Computed effects of side-chain swaps in a minibinder against the ribosomal protein L30e

The target was 50S ribosomal protein L30e from Micrarchaeota archaeon, and the binder was a minibinder of 81 residues. The structures and the effects of every swap were calculated from models and their interface scores; none was measured by experiment.

Target sequence: MNIGPSIRLAVDSGKVELGLDRALKSAINGGAKLIVIASNCPRAVELKQYCAASKTPAVEFEGSGVDLGAVCGKPFSISVLTVFEEGNSDILKAVKS
Starting design: MSKKEIRKALRELVKKYGLPDEAVKGFFNVLMDPEADEDNIKDVLGDYLPDDETKDFKEVLKVLLALKKIVRPQQAAEANN

Structure prediction before any mutation:
């Protein structure tokens, strides 16, 4: 399950935010379409609980924060990506199966 | 502050808190990115200090945020040129 190309297109063509604190706020408020969580995210359990409560879809990215950062075009680690608009990407369909 | 001075400050920070030398690059990169903010800096720091309630995490974060404030006006000026 490699959603990296879909993530990059969403970052390039859609509306996404990068970072754990913003993702936690979005999960609480319920405004996001999808939250993508790196495998080493330090507060993944807490974030997943908020996502379940707000009915925000959440998926695990098969890679570390460094890998997710690279997919997003950043030379630094990103623990969580929050999708507000998928743009030209198929990321919302790709994660459903 | 020049990029050399920022890297020197980051090397001193890493040494003071016993962080690995490789952290300097990640810290430098997140400081230099004009789209990166406090949340992104916390993510990078969390790779090395995963517990954000510790004194060390808070102290290192405070220094990184101070450096970001110094860099941010310079990056805005460069972007306008």
């Amino acid at each position: 399950m490699n959603i990296g190309p879909s993530i990059r297109l969403a970052v390039d063509s859609g509306k996404v935010e990068l970072g754990l604190d913003r993702a936690l706020k979005s999960a609480i408020n319920g405004g996001a379409k999808l939250i993508v969580i790196a495998s080493n995210c330090p507060r993944a359990v807490e974030l997943k609980q908020y996502c379940a409560a707000s009915k925000t879809p959440a998926v695990e990215f098969e890679g570390s924060g460094v890998d997710l950062g690279a997919v997003c075009g950043k030379p630094f680690s990103i623990s969580v990506l929050t999708v507000f608009e998928e743009g030209n990407s198929d990321i919302l369909k790709a994660v459903k199966s | 502050m020049s990029k050399k001075e920022i890297r020197k400050a980051l090397r001193e920070l890493v040494k003071k808190y016993g962080l690995p030398d490789e952290a300097v690059k990640g810290f430098f990169n997140v400081l230099m990115d004009p789209e990166a903010d406090e949340d992104n800096i916390k993510d990078v720091l969390g790779d090395y200090l995963p517990d954000d309630e510790t004194k060390d995490f808070k102290e290192v974060l405070k220094v990184l945020l101070a450096l970001k404030k110094i860099v941010r006006p310079q990056q805005a000026a460069e972007a306008n040129n």

In its modelled pose the starting design sat on the target through its second and third helices and the loop between them. On helix 2, Asn29 packed on the target's Pro75 and hydrogen-bonded to its backbone, while Val30 packed on the target's Phe76. In the loop, Asp33 and Glu35 formed salt bridges with the target's Lys74, Asp33 also packed on Phe76, and Asp37 paired with the target's Arg22. On helix 3, Asp39 paired with Arg22, packed on Gly19, Asp21 and Arg22, and hydrogen-bonded to the backbone of Leu20, Asp21 and Arg22, although it lay close to the like charge of Asp21. Further along, Asn40 hydrogen-bonded to Arg22 and the backbone of Leu18, Lys42 paired with Asp21, Asp43 packed on Ser79 and hydrogen-bonded to its side chain and backbone, Val44 packed on Phe76, and Asp47 hydrogen-bonded to Ser77. This design was the first template; each mutant was compared with the template of its moment.

The first mutant carried N29D, D39N and D47N. With these swaps present, the binder's hold on the target was predicted to loosen, and the template was kept. The model no longer settled on one reliable placement, so no new contacts could be read. The old ones at risk were those of Asn29 with Pro75, Asp39 with Arg22 and its neighbors, and Asp47 with Ser77. One likely contributor was D39N, since asparagine has no charge to pair with Arg22.

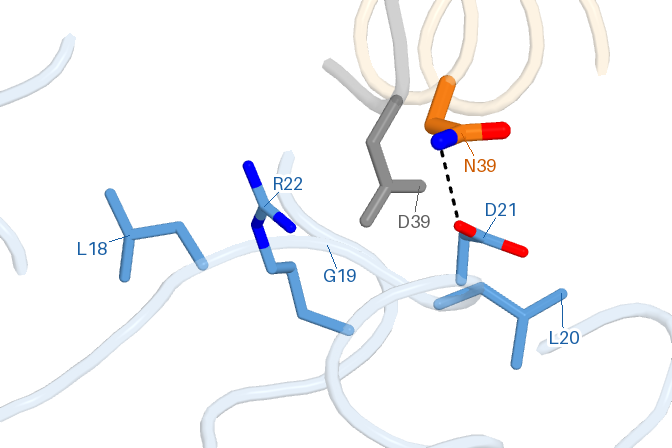
Close-up of D39N with the target's Leu18, Gly19, Leu20, Asp21 and Arg22; the old side chain is gray, the new one orange and the target's residues blue. These views use one predicted model apiece and draw its polar contacts as dashes; the text follows the consensus of the predictions, so the two can differ.

The next mutant combined D33N, D37Q and D52E. Our read on this set was probably no real difference in affinity, and the template stayed as it was. Asn33 lost the salt bridge with Lys74 but still packed on Phe76, and Gln37 exchanged its salt bridge with Arg22 for a hydrogen bond and packing. At the loop after helix 3, Asp52 had only grazed the target's Arg43, whereas Glu52 paired with it, at the price of lying near the like charge of Asp21. These gains and losses may simply have offset one another.

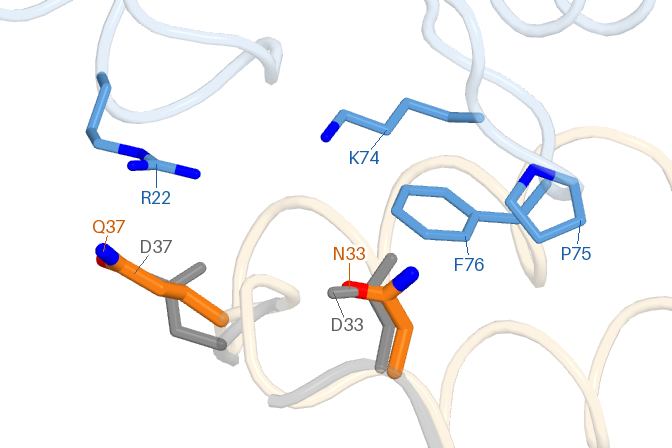
Close-up of D33N and D37Q with the target's Arg22, Lys74, Pro75 and Phe76.

V30I, D33E and E35Y were introduced together. Once they went in, the template was predicted to remain the better binder of the target. Val30 had packed on Phe76, and Asp33 and Glu35 had both paired with Lys74; the mutant's pose was too uncertain to show what replaced them. D33E kept its negative charge but E35Y did not, so a weaker attraction to Lys74 may have played a part.

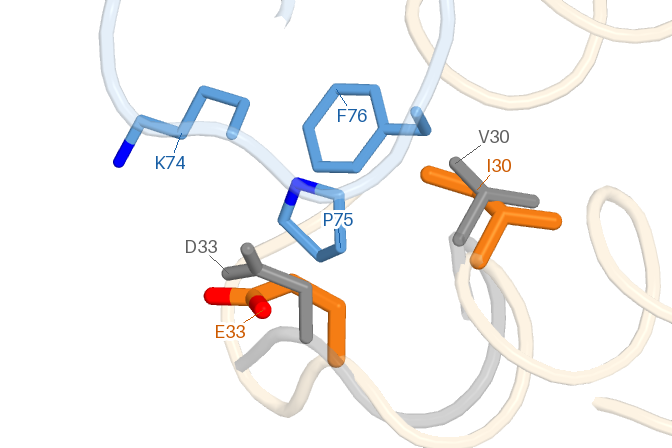
Close-up of D33E and V30I with the target's Lys74, Pro75 and Phe76.

Another mutant took N29T, V30L and V44I. With all three in place, the hold on the target was predicted to loosen greatly, and the template was retained. Before the swaps, Asn29 held Pro75 while Val30 and Val44 packed on Phe76. No dependable pose emerged afterwards. Threonine is shorter than asparagine and may not have reached the Pro75 backbone as well, though the two swaps beside Phe76 could equally have mattered.

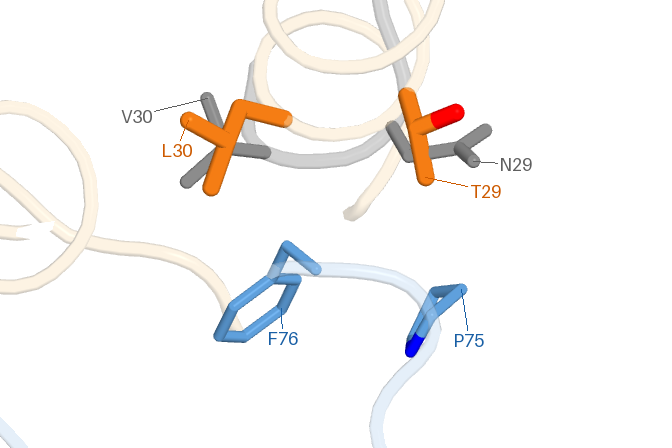
Close-up of N29T and V30L with the target's Pro75 and Phe76.

The swaps D33Y, A36W and K42Y were then tested on the same template. Our read was probably a large loss in affinity, and none was carried forward. Asp33 had paired with Lys74 and packed on Phe76, Ala36 in the loop had only skimmed Phe76, and Lys42 had paired with Asp21. The mutant could not be placed with confidence. Tyrosine at 42 carries no positive charge for Asp21, which may have contributed.

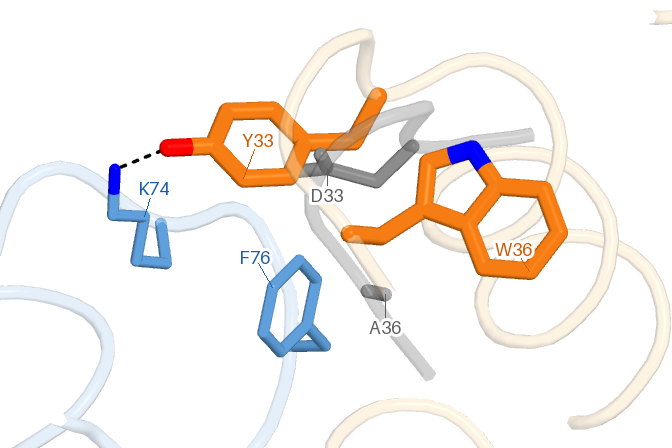
Close-up of D33Y and A36W with the target's Lys74 and Phe76.

E35K, D43E and V44A made up the following mutant. With them in, the template was predicted to be much the better binder, and it stayed. The contacts in question were Glu35 with Lys74, Asp43 with Ser79, and Val44 with Phe76, and the model offered no trustworthy replacement for any of them. E35K set a positive charge near the positive Lys74, so repulsion was a plausible part of the loss.

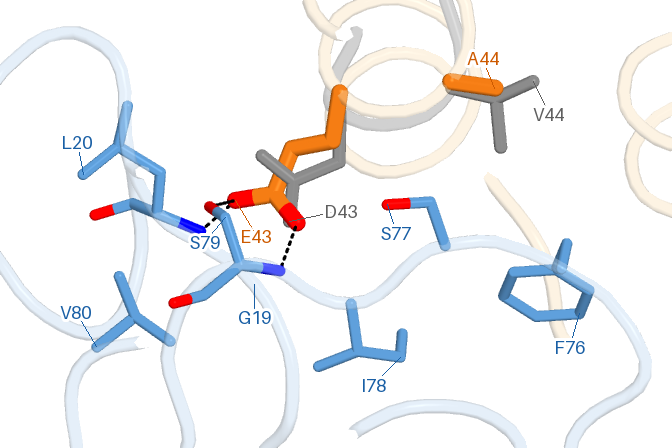
Close-up of D43E and V44A with the target's Gly19, Leu20, Phe76, Ser77, Ile78, Ser79 and Val80.

A further mutant held D33Y, D39H and D43Y. Provided these swaps were present, the binder's grip was predicted to weaken greatly, so the template did not change. Asp33 had met Lys74 and Phe76, Asp39 had met Arg22 and the backbone around it, and Asp43 had met Ser79. The resulting pose was unreliable. Tyrosine is far larger than aspartate and may not have fitted at 43, but the swaps were not separated.

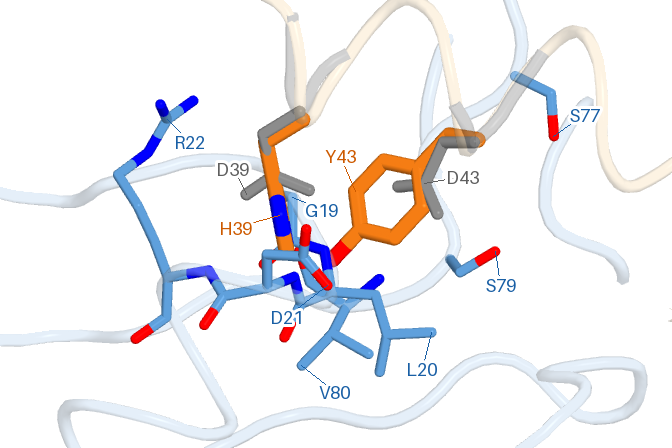
Close-up of D43Y and D39H, the variant laid onto the earlier design's pose, with the target's Gly19, Leu20, Asp21, Arg22, Ser77, Ser79 and Val80.

V30Y, D39H and D43S came next. Our read on the trio was probably a large loss in affinity, and the template was kept. Val30's packing on Phe76, Asp39's pairing with Arg22 and Asp43's hydrogen bonds to Ser79 were all put at stake, and the model did not converge on a pose that could show what survived. Histidine lacks the negative charge that aspartate had offered Arg22, which may be one reason.

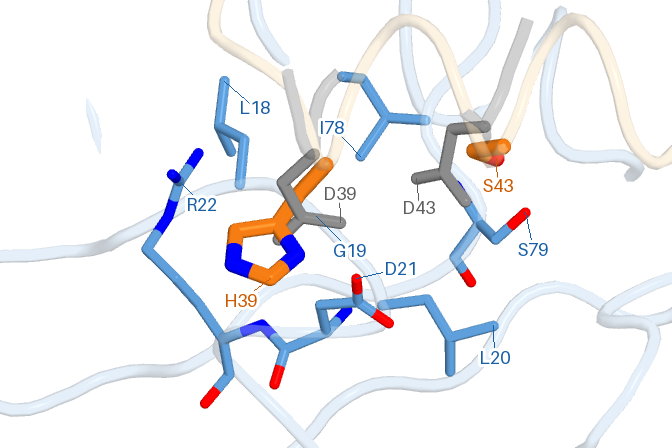
Close-up of D39H and D43S, the variant laid onto the earlier design's pose, with the target's Leu18, Gly19, Leu20, Asp21, Arg22, Ile78 and Ser79.

The mutant with D33F, N40Q and D52E followed. With these swaps in, the template was predicted to be outperformed as a binder of the target, and all three were carried forward. Phe33 gave up the salt bridge with Lys74 but packed on Lys74, Pro75 and Phe76. Gln40 kept the hydrogen bond to the Leu18 backbone and exchanged the one to Arg22 for packing on Phe76. Glu52 again paired with Arg43 near Asp21. Ala36 now packed on Phe76, and Asp43 packed on Gly19 but lost its hydrogen bond to the Ser79 side chain. The broad aromatic face of Phe33 probably helped, though the gain belonged to the set.

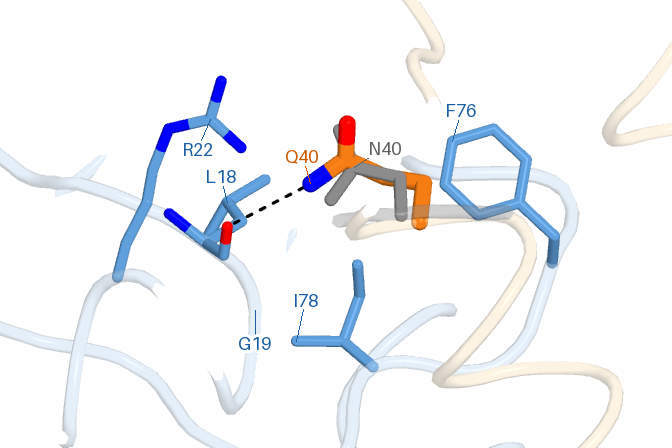
Close-up of N40Q with the target's Leu18, Gly19, Arg22, Phe76 and Ile78.

On this new template, V30W, V44L and P50G were swapped in. With them present, the hold was predicted to loosen greatly, and the template stood. Val30 and Val44 had packed on Phe76, and Pro50, in the loop after helix 3, on the target's Pro42. The mutant gave no pose worth reading in detail. Tryptophan is much bulkier than valine and may have crowded Phe76.

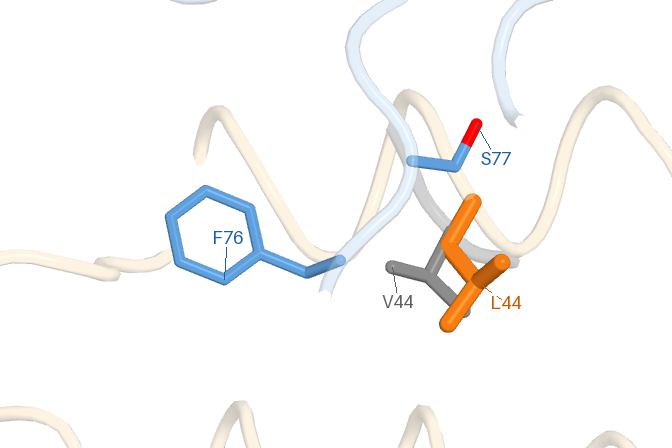
Close-up of V44L with the target's Phe76 and Ser77.

G26L, Q40N and V44G formed another mutant. Our read was probably a gain in affinity, and these swaps joined the template. Gly26, on helix 2, had scarcely met Phe76; Leu26 packed on Phe76 and Ser77. Asn40 kept both the hydrogen bond to the Leu18 backbone and the packing on Phe76 that Gln40 had made. Gly44 lost Val44's packing on Phe76 and only grazed Ser77. The larger nonpolar surface of Leu26 may have more than repaid that loss.

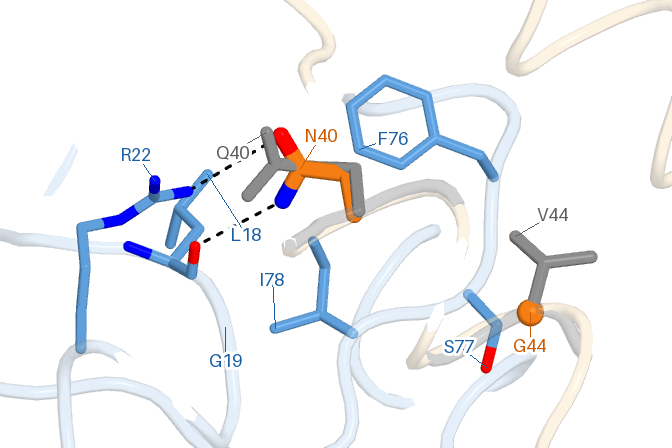
Close-up of Q40N and V44G with the target's Leu18, Gly19, Arg22, Phe76, Ser77 and Ile78.

K16E, D47E and P73A were added to the updated template. With them in, it was predicted to be outperformed, and all three swaps were retained. Positions 16 and 73, on helices 1 and 4, had no lasting contact with the target before or after. Asp47 had hydrogen-bonded to the target's Asn40 and Ser77; Glu47 kept both bonds, added others to the backbone of Gly65 and Val66, and packed on Val66 and Ser77. Leu26 now packed on Val66 rather than Ser77. Glutamate's longer side chain probably explains the added reach at 47.

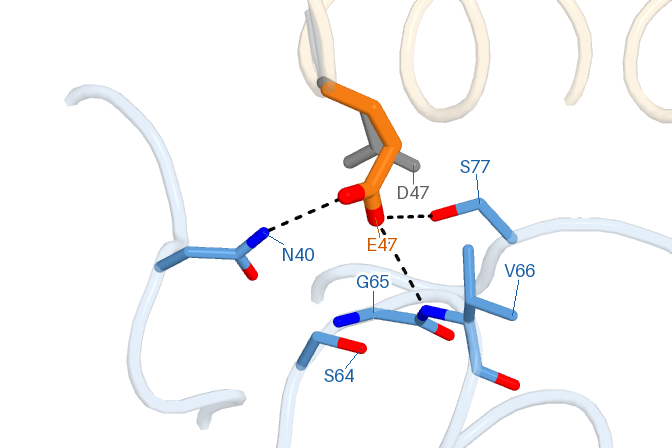
Close-up of D47E with the target's Asn40, Ser64, Gly65, Val66 and Ser77.

The next set was A36F, D39K and D43N. With these swaps present, the binder's hold was predicted to loosen greatly, and they were dropped. Ala36 had packed on Phe76, Asp39 had paired with Arg22, and Asp43 had packed on Gly19 and Ser79 while hydrogen-bonding to the backbone of Leu20 and Ser79. The pose became uncertain. D39K put a positive charge where Arg22 had met a negative one, a likely source of repulsion.

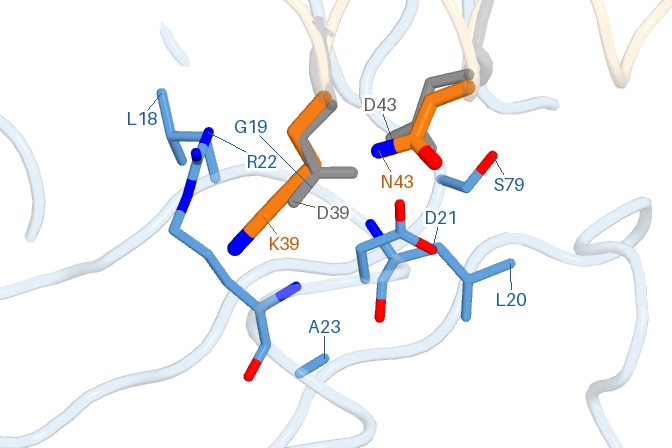
Close-up of D43N and D39K, the variant laid onto the earlier design's pose, with the target's Leu18, Gly19, Leu20, Asp21, Arg22, Ala23 and Ser79.

V30E, N40S and E47K were then combined. Our read was probably a large loss in affinity, and the template was unchanged. The swaps touched Val30's packing on Phe76, Asn40's contacts with Leu18 and Phe76, and Glu47's bonds to Asn40, Gly65, Val66 and Ser77 of the target. Nothing firm could be read from the mutant's placement. V30E set a charged side chain against the nonpolar Phe76, which may have been unfavorable.

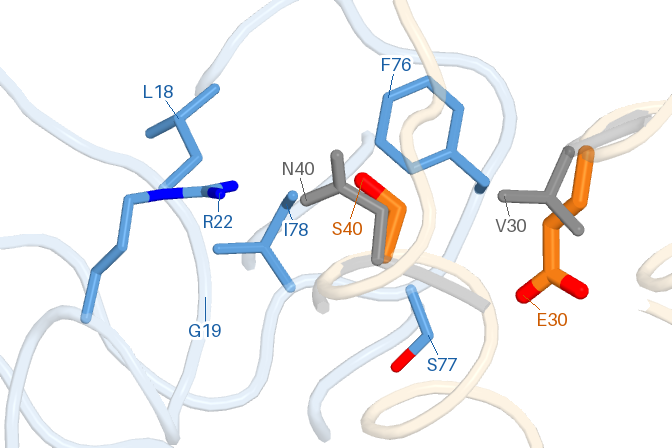
Close-up of N40S and V30E, the variant laid onto the earlier design's pose, with the target's Leu18, Gly19, Arg22, Phe76, Ser77 and Ile78.

Another mutant bore N29H, D43N and P50A. With them in, the template was predicted to be much the better binder, and it was kept. Asn29 had held Pro75, Asp43 had held Gly19, Leu20 and Ser79, and Pro50 had by then only brushed Pro42. The mutant had no settled pose. Asparagine is close to aspartate in size and can still hydrogen-bond, so the contacts alone do not explain so large a loss.

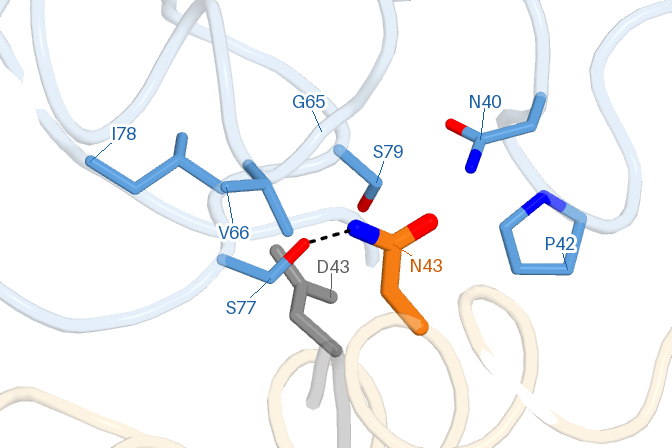
Close-up of D43N with the target's Asn40, Pro42, Gly65, Val66, Ser77, Ile78 and Ser79.

L26F, P34E and E47D were tried together. With these present, the hold on the target was predicted to loosen greatly, and the template remained. Here the pose was clear enough to read. Phe26 kept its packing on Val66 but lost Phe76, and Asp47 kept only the hydrogen bond to Ser77. Position 34 had no steady contact either way. Asp43 regained a hydrogen bond to the Ser79 side chain but no longer packed on Gly19. The shorter aspartate probably could not make all of Glu47's contacts.

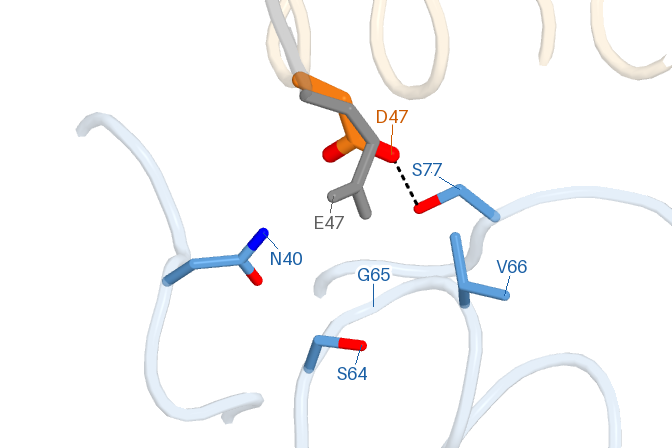
Close-up of E47D with the target's Asn40, Ser64, Gly65, Val66 and Ser77.

The best design overall was therefore the template that had last gained K16E, D47E and P73A. It was predicted to bind far better than the starting design, with a confident modelled interface. It also carried G26L, D33F, V44G and D52E, and had returned to asparagine at 40.

Final design: MSKKEIRKALRELVKEYGLPDEAVKLFFNVLMFPEADEDNIKDGLGEYLPDEETKDFKEVLKVLLALKKIVRAQQAAEANN

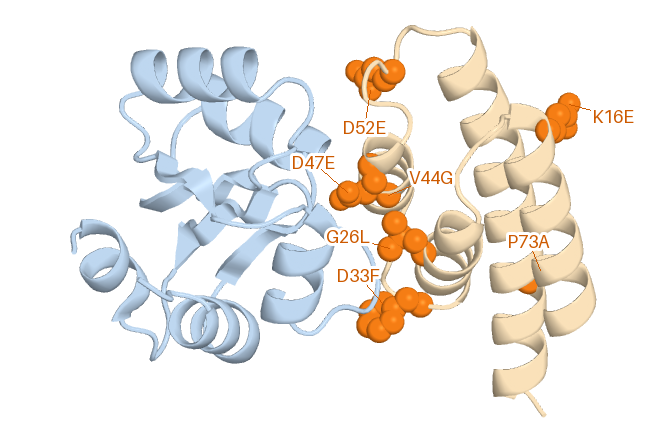
The whole final complex, with the target pale blue, the binder pale orange and the side chains that differ from the start shown as orange spheres.

Taken together, the predictions favor a binder that covers Phe76 and its neighbors with nonpolar side chains and meets the Gly19 to Arg22 stretch with acids. Around Phe76, they favor leucine at 26, valine at 30, phenylalanine at 33 and a small alanine at 36. Every replacement tried at 30, whether larger or charged, sat in a losing mutant, as did both bulky aromatics at 36. The charge of Asp33 seemed dispensable, since D33N came in a set that made no real difference and D33F in one that gained; tyrosine there appeared only in losing company. Asn29 is best kept for Pro75.

On helix 3, aspartate is favored at 39, facing Arg22, and at 43, beside Gly19, Leu20 and Ser79; no substitute at either appeared in an improved mutant. Lys42 suits the acidic Asp21. Position 40 accepted asparagine or glutamine, both of which bonded to the Leu18 backbone. Glutamate is favored at 47, where it reached Gly65 and Val66, and it was acceptable at 52, where it paired with Arg43. Glycine at 44 was tolerated alongside Leu26, but its own effect is unknown.

What to avoid, on these predictions, is positive charge facing Arg22 or Lys74, charge against Phe76, and a shortened side chain at 47. Because swaps were always made in groups, these remain leanings for single positions, not proofs.